What makes an antibody fit the DUF7700 domain-containing protein of a Poribacteria bacterium?

Target, DUF7700 domain-containing protein: MAEITISAGGLEFRVEYRTFGGDRGPAVRVFGNVDGQDTQILRFDCFDHTPHYHYDPTGMDAYHFMDRAVTPDVVAYSLAQLRDNTKAMVKAAGYPDLASSVDGEAVANSIGDIRAAMEGAAAEAGAQ
Starting antibody, heavy-chain and light-chain variable domains, each numbered sequentially: VH: QVQLQQWGAGLLKPSETLSLTCGVYGESLKDKLWSWVRQPPGKRLEWIGEIFSNGWTNYHPSLKSRVTISLDMSKNQFSLNLTSVTAADTAVYFCARYTFGRDEGLDPWGQGTLVTVSS VL: DIQMTQSPSFVSASVGDRVTITCRASQGVDDQLAWYQQKPGKAPKLVIYAASNLASGVPSRFSGSGSGTEFTLTISSLQPEDFATYYCQHTYGNPSFGQGTKLEIK

Predicted structure:
């Protein structure tokens, strides 16, 4: 399944459909330039059974489970977090300099494109 | 530091049920995948299945009709039952944690339990 | 199931040697590949995750590479404690393991 990249607010949002063990779902990885390096800052894995998201997934890697009993639409939840809290999440992931350069309004304005990419990835996976 | 300790009967007769328990120390069972893996003598590791704290299970298709993995949140333990055993089920059985992110592998593992099914 | 094939099945080597072990998947698994070290009578120990990342506490003489269908584990200068059996494992679907590579002292 092809990866789709949306650039917004000084970040890249790379959308794909992931398979992980017996689980699967659309995912968005958030990348930023950290000291000249293309660095994964956040990842949202909107899996069917074990949906979760990561701060700093290639470094300290703190992750949090999204409980479908409380949050049944994990894609919508993840996109709401990106719309409202990307700058804060980048800082919490341990990248305060990068966070200071994030344009949160530009990210918010691009959520529709990210959603369409995630929905497209899920639809393509279902047609296979 | 997370540690897994496992126990259960190691000698069975054909048609009996294998029953093993894994105790988890140093963290909660919540929001992790808890797995069982076995290794027949001199052979490769064979993944059996896993359970998540929401009750979702995923089993190897060849074992699905005979295997049950369960959680006991109050004791912080998870278990393996494999029914109708034969000599082919003789193996060392391991419990392990399967985490997300940078630990996209099995870590840590229990100490292993040899289960022998008499022929 | 995705089939994992390791080569060689056995390596005879001396302390200080460089050793490379190969793992091939029957279909693409992206970078979703782990390597384990197992000594007799012990549980496996995670060495490499996500094809190329060292697990916690693993010496830097271990390295992993590859993506898609072909992966390698390299030990740049063997130490006495490295003699063990090594397994690859994918996480792209239901996990499965390679048949193992036994690394023996020459």
């Amino acid at each position: 399944m092809a990866e789709i990249t949306i650039s917004a607010g000084g970040l890249e949002f790379r959308v794909e459909y992931r398979t992980f063990g017996g689980d699967r779902g659309p995912a968005v990885r958030v990348f930023g330039n950290v000291d000249g390096q293309d660095t994964q800052i956040l990842r949202f894995d909107c899996f069917d059974h074990t949906p979760h998201y990561h701060y700093d997934p290639t470094g300290m890697d703190a992750y949090h489970f999204m409980d479908r009993a409380v949050t049944p639409d994990v894609v919508a939840y993840s996109l709401a977090q990106l719309r409202d809290n990307t700058k804060a999440m980048v800082k919490a992931a341990g990248y305060p300099d990068l966070a200071s350069s994030v344009d949160g309004e530009a990210v918010a304005n691009s959520i529709g494109d990210i959603r369409a990419a995630m929905e497209g990835a899920a639809a393509e996976a279902g047609a296979q | 530091q997370v540690q897994l300790q496992q126990w259960g009967a190691g000698l069975l007769k054909p048609s009996e049920t294998l029953s093993l328990t894994c105790g988890v120390y140093g963290e909660s069972l919540k929001d992790k995948l808890w797995s069982w893996v076995r290794q027949p003598p001199g052979k490769r590791l064979e993944w059996i299945g896993e359970i998540f704290s929401n009750g979702w299970t995923n089993y190897h298709p060849s074992l699905k009709s005979r295997v049950t993995i369960s959680l006991d949140m109050s004791k912080n333990q998870f278990s393996l039952n494999l029914t109708s055993v034969t000599a082919a089920d003789t193996a060392v059985y391991f419990c392990a944690r399967y985490t997300f992110g940078r630990d996209e592998g099995l870590d840590p593992w229990g100490q292993g339990t040899l289960v022998t099914v008499s022929s | 199931d995705i089939q994992m094939t390791q080569s060689p099945s056995f390596v005879s080597a001396s302390v200080g040697d460089r050793v490379t072990i190969t793992c091939r998947a029957s279909q693409g698994v992206d970078d979703q590949l782990a390597w384990y070290q197992q000594k007799p009578g012990k549980a496996p120990k995670l060495v490499i995750y996500a094809a190329s990342n060292l697990a916690s506490g693993v010496p830097s003489r271990f390295s992993g590479s590859g993506s898609g269908t072909e992966f390698t584990l390299t030990i740049s200068s063997l130490q006495p404690e490295d003699f063990a059996t090594y397994y690859c494992q994918h996480t792209y679907g239901n996990p499965s393991f390679g048949q193992g590579t036994k690394l023996e002292i020459k």

Every structure and every change in binding described here is computed, not measured.

Step 1 begins with the starting antibody as the incumbent. I would like to ask, if you don't mind, whether heavy-chain K to R at position 32 with N to Y at position 54 is bad news for binding. K32, in the first heavy-chain loop, packs against the target's Y63. N54, in the second, uses its side chain to hydrogen-bond the backbone of H49.

Prediction: yes, it's bad news, and the incumbent stays. R32 only grazes D61, and Y54 lies against F65 without N54's hydrogen bond. Losing that polar contact probably hurts, though the two changes can't be separated.

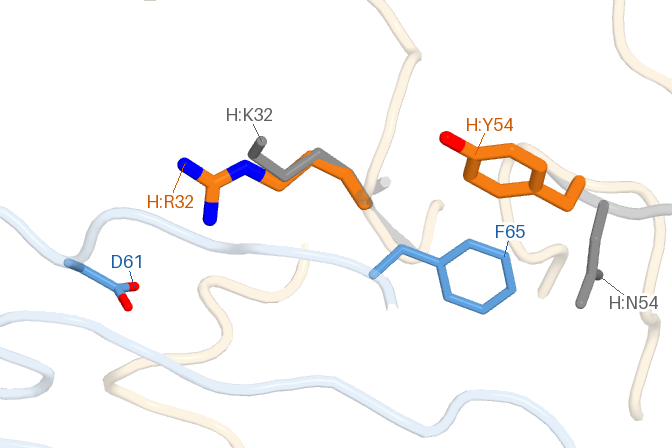
Close-up of heavy-chain N to Y at position 54 and K to R at position 32, with old side chains gray, new ones orange, and the target's D61 and F65 blue. In every panel, a dashed line is a polar contact in that particular model; some don't hold up in repeat predictions, and the text doesn't count them.

Step 2. True or false: heavy-chain K to L at 32, Y to E at 98 and G to H at 101 make the antibody a weaker binder of the target. Y98, in the third heavy-chain loop, packs on F20 of the target; G101, nearby, only brushes R43, H54 and D61.

Prediction: true, it becomes weaker, so the incumbent stays. H101 gains contact with D61 and Y63, and E98 still touches F20. A charged side chain is probably a poorer partner for F20's greasy ring than tyrosine was.

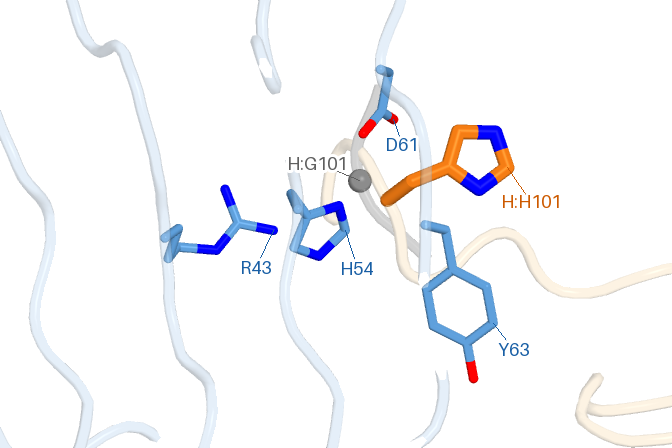
Close-up of heavy-chain G to H at position 101, with the target's R43, H54, D61 and Y63.

Step 3. What do heavy-chain G to L at 101, light-chain T to G at 91 and light-chain N to Y at 94 do to binding? T91, in the third light-chain loop, shares a backbone-to-backbone hydrogen bond with the target's G21. N94 sits lightly against G21 and G22.

Prediction: they weaken binding greatly, and the incumbent stays. The model no longer places the antibody with confidence, so there are no new contacts to read. Leucine's bulk where glycine fitted closely is one plausible cause.

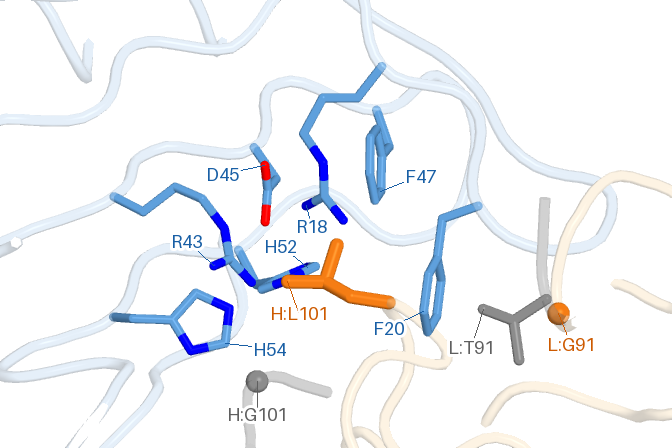
Close-up of heavy-chain G to L at position 101 and light-chain T to G at position 91, laid onto the earlier design's pose, with target residues including F20, R43, H52 and H54.

Step 4. I would like to ask whether heavy-chain W to R at 56, together with light-chain G to I at 93, is bad news for binding. W56, in the second heavy-chain loop, lies across G22, H49 and T50 of the target. G93 lightly touches T19, G21 and G22.

Prediction: yes, very bad news; the incumbent stays. No trustworthy placement survives. Arginine lacks tryptophan's broad aromatic face, which may be what this patch needs, but the light-chain change could share the blame.

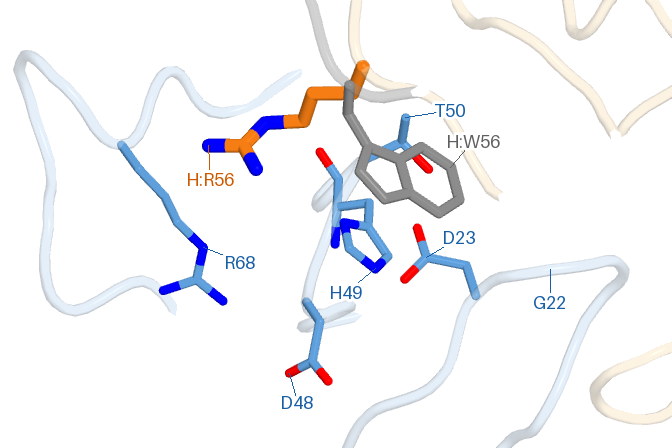
Close-up of heavy-chain W to R at position 56, with target residues including G22, D23, H49 and T50.

Step 5. True or false: heavy-chain W to R at 56, F to L at 100, G to N at 101 and R to K at 102 make the antibody a weaker binder. F100 nestles among F20, T50, H52 and Y63 of the target. R102 bonds the backbone of G59 through its side chain and D61 through its own backbone.

Prediction: true, and much weaker; the incumbent stays. The predicted placement is again unreliable. Two large aromatic side chains vanish at once, a likely contributor, though no single change can be singled out.

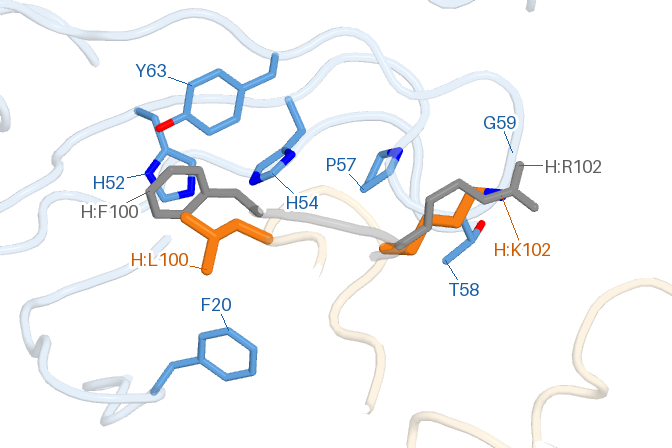
Close-up of heavy-chain F to L at position 100 and R to K at position 102, with target residues including F20, H52, G59 and Y63.

Step 6. What do heavy-chain T to I at 99 and light-chain T to D at 91 do to binding? T99 merely brushes F20 and Y63, while T91 keeps its backbone bond to G21.

Prediction: nothing notable; binding holds steady, and the incumbent stays. D91 retains the backbone bond and also reaches F20, while R102 loses its bond to G59. The bond at 91 comes from the main chain, which may be why a new side chain is tolerated here.

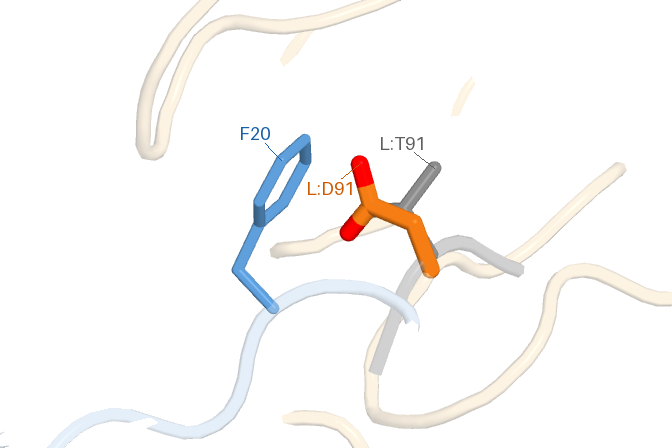
Close-up of light-chain T to D at position 91, with the target's F20.

Step 7. I would like to ask whether heavy-chain K to Y at 32 with F to L at 52 is bad news for binding. K32 packs on Y63. F52, in the second heavy-chain loop, packs on T50 and F65.

Prediction: yes, it's bad news on a large scale, and the incumbent stays. The model offers no dependable pose. Leucine is greasy but has no ring to set against F65, a possible reason, though K32Y came along too.

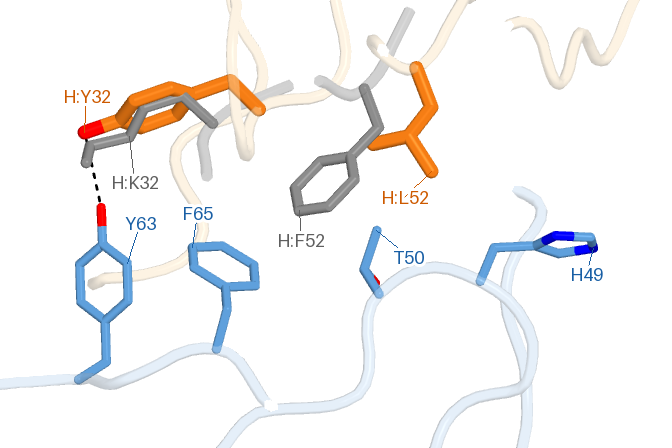
Close-up of heavy-chain F to L at position 52 and K to Y at position 32, with the target's H49, T50, Y63 and F65.

Step 8. True or false: heavy-chain R to H at 102 and light-chain G to L at 93 make the antibody a weaker binder. R102 holds G59 and D61 as before; G93 still only skims the target.

Prediction: false, it becomes a stronger binder and the new incumbent. H102 keeps the contacts with D61 but loses the bond to G59. L93 lies lightly near T19 and G21, and the backbone of neighboring light-chain Y92 now bonds T19. These contacts don't clearly explain the gain.

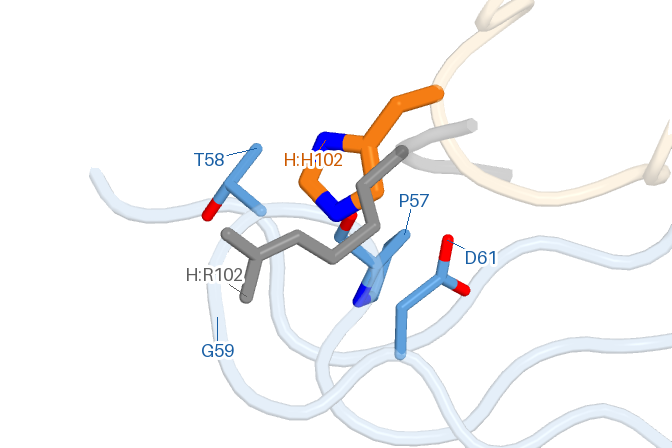
Close-up of heavy-chain R to H at position 102, with the target's P57, T58, G59 and D61.

Step 9. What do heavy-chain K to Y at 32, heavy-chain H to R at 102 and light-chain T to N at 91 do to binding? The second change restores the starting residue. In the incumbent, K32 just grazes Y63, H102 contacts D61, and T91 touches F20 besides its backbone bond to G21.

Prediction: they strengthen binding, and this version becomes the incumbent. R102 regains its side-chain bond to G59's backbone, and N91 adds a side-chain bond to G21's backbone. Those extra polar contacts probably help; Y32 still only grazes Y63.

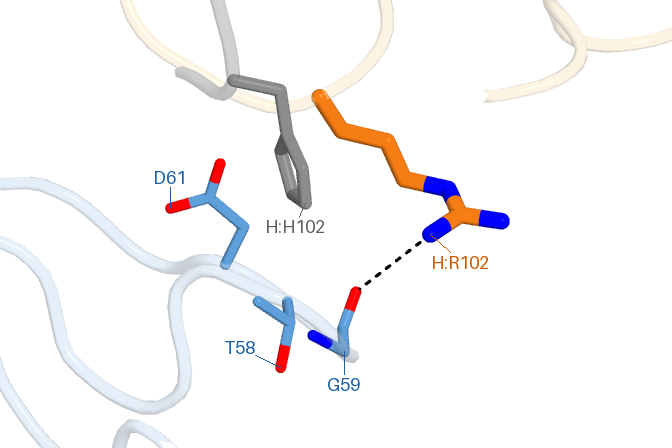
Close-up of heavy-chain H to R at position 102, with the target's T58, G59 and D61.

Step 10. I would like to ask whether heavy-chain W to R at 56 with E to D at 104 is bad news for binding. W56 now covers G22, D23, H49 and T50 and hydrogen-bonds H49. E104, in the third heavy-chain loop, packs on F20.

Prediction: yes, very bad news, and the incumbent stays. The pose can't be trusted. Loss of tryptophan's aromatic surface is a reasonable suspect, while aspartate's shorter reach could also matter.

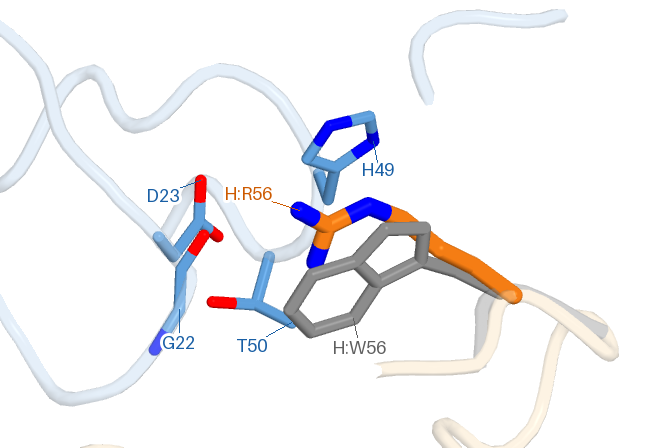
Close-up of heavy-chain W to R at position 56, laid onto the earlier design's pose, with the target's G22, D23, H49 and T50.

Step 11. True or false: heavy-chain W to F at 56, light-chain N to F at 91 and light-chain L to D at 93 make the antibody a weaker binder. W56 and N91 hold the contacts just described, and L93 packs on T19.

Prediction: true, it becomes weaker; the incumbent stays. F56 keeps G22 and H49 but loses D23, T50 and the hydrogen bond. F91 gains F20, while D93 slips away from T19. Phenylalanine is aromatic but smaller than tryptophan, which may leave the patch less well covered.

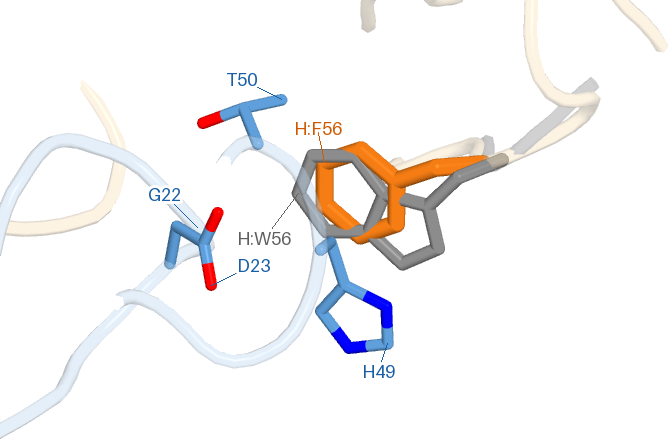
Close-up of heavy-chain W to F at position 56, with the target's G22, D23, H49 and T50.

Step 12. What do heavy-chain S to N at 53, Y to F at 98, T to N at 99 and E to R at 104 do to binding? S53 has no steady contact, T99 brushes F20, and both Y98 and E104 pack on F20.

Prediction: they strengthen binding, making this the incumbent. F98 and R104 stay on F20, and R104 forms a salt bridge with D61. That opposite-charge pairing may help, though R104 also sits near the target's like-charged R43, and the four changes weren't separated.

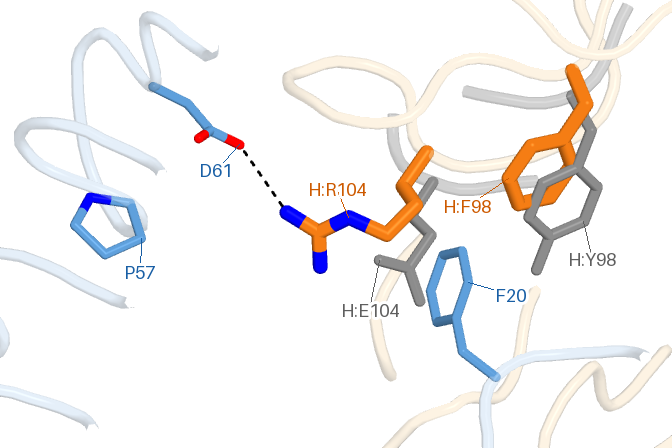
Close-up of heavy-chain E to R at position 104 and Y to F at position 98, with the target's F20, P57 and D61.

Step 13. I would like to ask whether heavy-chain W to F at 56, heavy-chain F to Y at 98 and light-chain L to D at 93 are bad news for binding. W56 spans G22, D23, H49 and T50; F98 packs on F20; L93 packs on T19.

Prediction: yes, very bad news, and the incumbent stays. The whole pose shifts. F56 keeps only H49, D93 barely meets T19 and G21, and F100 loses F20, although Y98 holds it. The smaller ring at 56 may again cover too little.

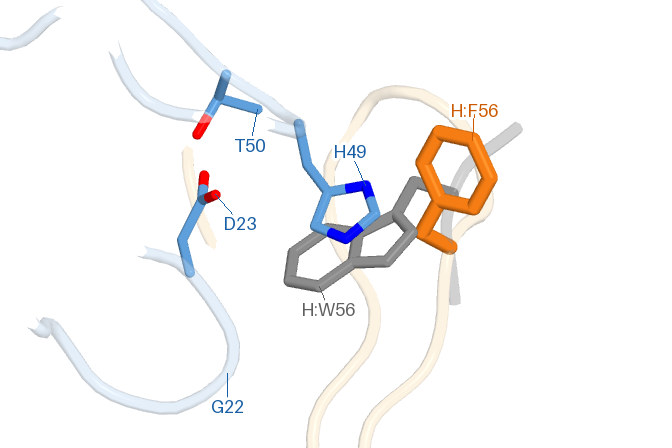
Close-up of heavy-chain W to F at position 56, with the target's G22, D23, H49 and T50.

Step 14. True or false: heavy-chain F to K at 52 and light-chain N to G at 94 make the antibody a weaker binder. F52 packs on T50 and F65, and N94 touches G21 and G22 lightly.

Prediction: true, and much weaker; the incumbent stays. No confident placement emerges. Lysine swaps a greasy ring for a charged chain, probably a poor match for F65, though N94G may contribute.

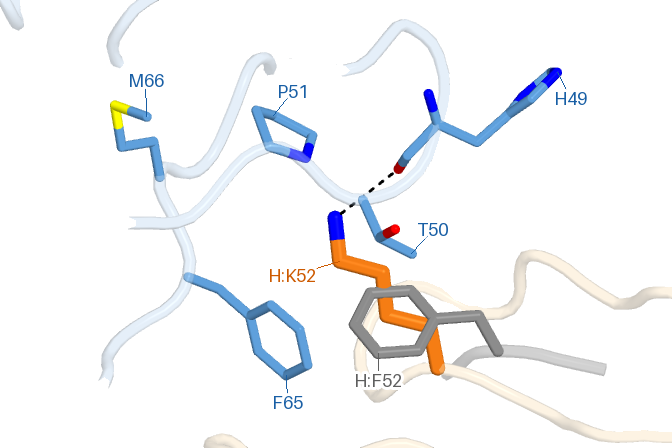
Close-up of heavy-chain F to K at position 52, with target residues including H49, T50 and F65.

Step 15. What do heavy-chain Y to M at 32, heavy-chain F to W at 100, light-chain Y to F at 92 and light-chain L to F at 93 do to binding? Y32 grazes Y63, F100 packs on F20, T50, H52, Y63 and F65, Y92 bonds T19 through its backbone, and L93 packs on T19.

Prediction: they weaken binding greatly, and the incumbent stays. Most contacts persist, including F92's backbone bond, but W100 loses F65, R102 loses M60 and R104 loses F20. Tryptophan may be too large for F100's place; the contacts alone don't account for so big a drop.

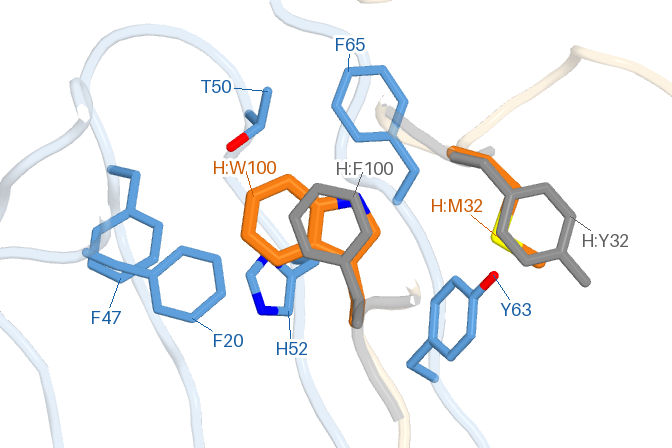
Close-up of heavy-chain F to W at position 100 and Y to M at position 32, with target residues including F20, H52, Y63 and F65.

Step 16. I would like to ask whether heavy-chain T to I at 57, F to Y at 98 and G to S at 101, plus light-chain L to D at 93, are bad news for binding. T57 has no steady contact, F98 packs on F20, G101 skims D61 and Y63, and L93 packs on T19.

Prediction: yes, it's bad news, and the incumbent stays. S101 bonds D61 and Y98 keeps F20, but R104 loses F20 and D93 leaves T19. Trading greasy leucine for charged aspartate may cost more than the new polar contact returns.

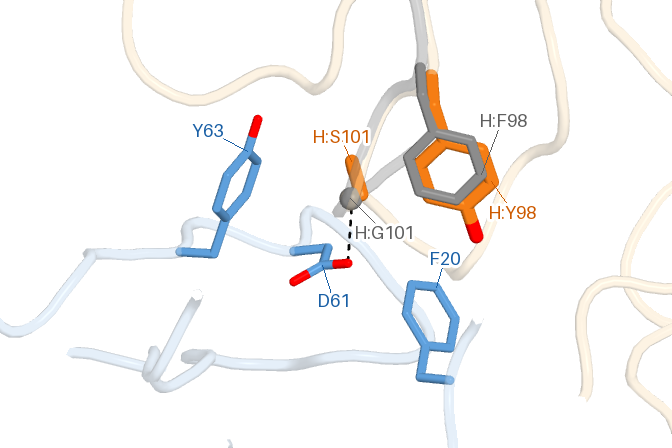
Close-up of heavy-chain G to S at position 101 and F to Y at position 98, with the target's F20, D61 and Y63.

Step 17. True or false: heavy-chain W to T at 56, heavy-chain F to M at 98 and light-chain N to V at 91 make the antibody a weaker binder. W56 covers G22, D23, H49 and T50, F98 packs on F20, and N91 keeps its backbone bond to G21.

Prediction: true, and much weaker; the incumbent stays. The model can't settle on a pose. Two aromatic side chains disappear together, a likely part of the loss.

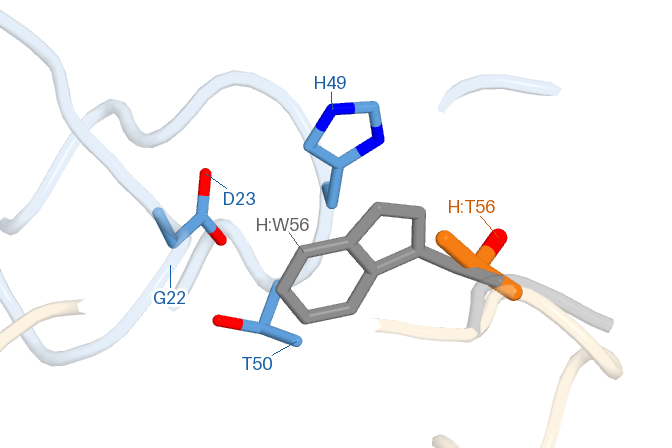
Close-up of heavy-chain W to T at position 56, laid onto the earlier design's pose, with the target's G22, D23, H49 and T50.

The overall best is therefore the design from step 12, predicted to bind far better than the starting antibody. It differs at heavy-chain positions 32, 53, 98, 99 and 104 and light-chain positions 91 and 93.

Best design, heavy chain and light chain: VH: QVQLQQWGAGLLKPSETLSLTCGVYGESLKDYLWSWVRQPPGKRLEWIGEIFNNGWTNYHPSLKSRVTISLDMSKNQFSLNLTSVTAADTAVYFCARFNFGRDRGLDPWGQGTLVTVSS VL: DIQMTQSPSFVSASVGDRVTITCRASQGVDDQLAWYQQKPGKAPKLVIYAASNLASGVPSRFSGSGSGTEFTLTISSLQPEDFATYYCQHNYLNPSFGQGTKLEIK

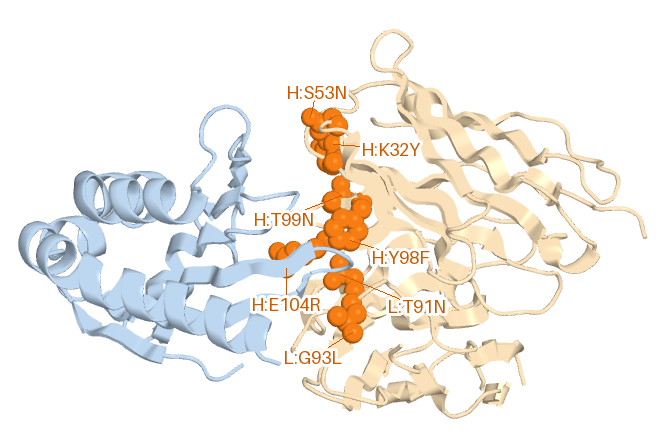
The whole final complex, with the target pale blue, the antibody pale orange, and the side chains that differ from the start shown as orange spheres.

What does this target want from a binder? The predictions favor aromatic side chains on the heavy chain: tryptophan at 56 over G22, D23, H49 and T50, and phenylalanine at 52 and 100 against a surface that includes T50 and F65. Every replacement tried at these positions loses, though always alongside other changes. At 98, an aromatic ring suits F20; phenylalanine sits in the best design, but its edge over tyrosine is unproven.

Polar contacts work around that core. Asparagine at heavy-chain 54 bonds H49's backbone, and arginine at 102 bonds G59's, although histidine also appears in a winning step. Arginine at 104 can pair with D61. On the light chain, asparagine at 91 and leucine at 93 accompany gains, while every step that puts aspartate at 93 loses.

The predictions advise against shrinking or charging the aromatic positions, and against replacing glycine at heavy-chain 101, where every larger residue tried comes with a loss. Position 32 is less clear: tyrosine appears in both a losing and a winning step. Because changes came in groups, these remain leads to test one at a time, and whether any of these antibodies truly binds is unknown.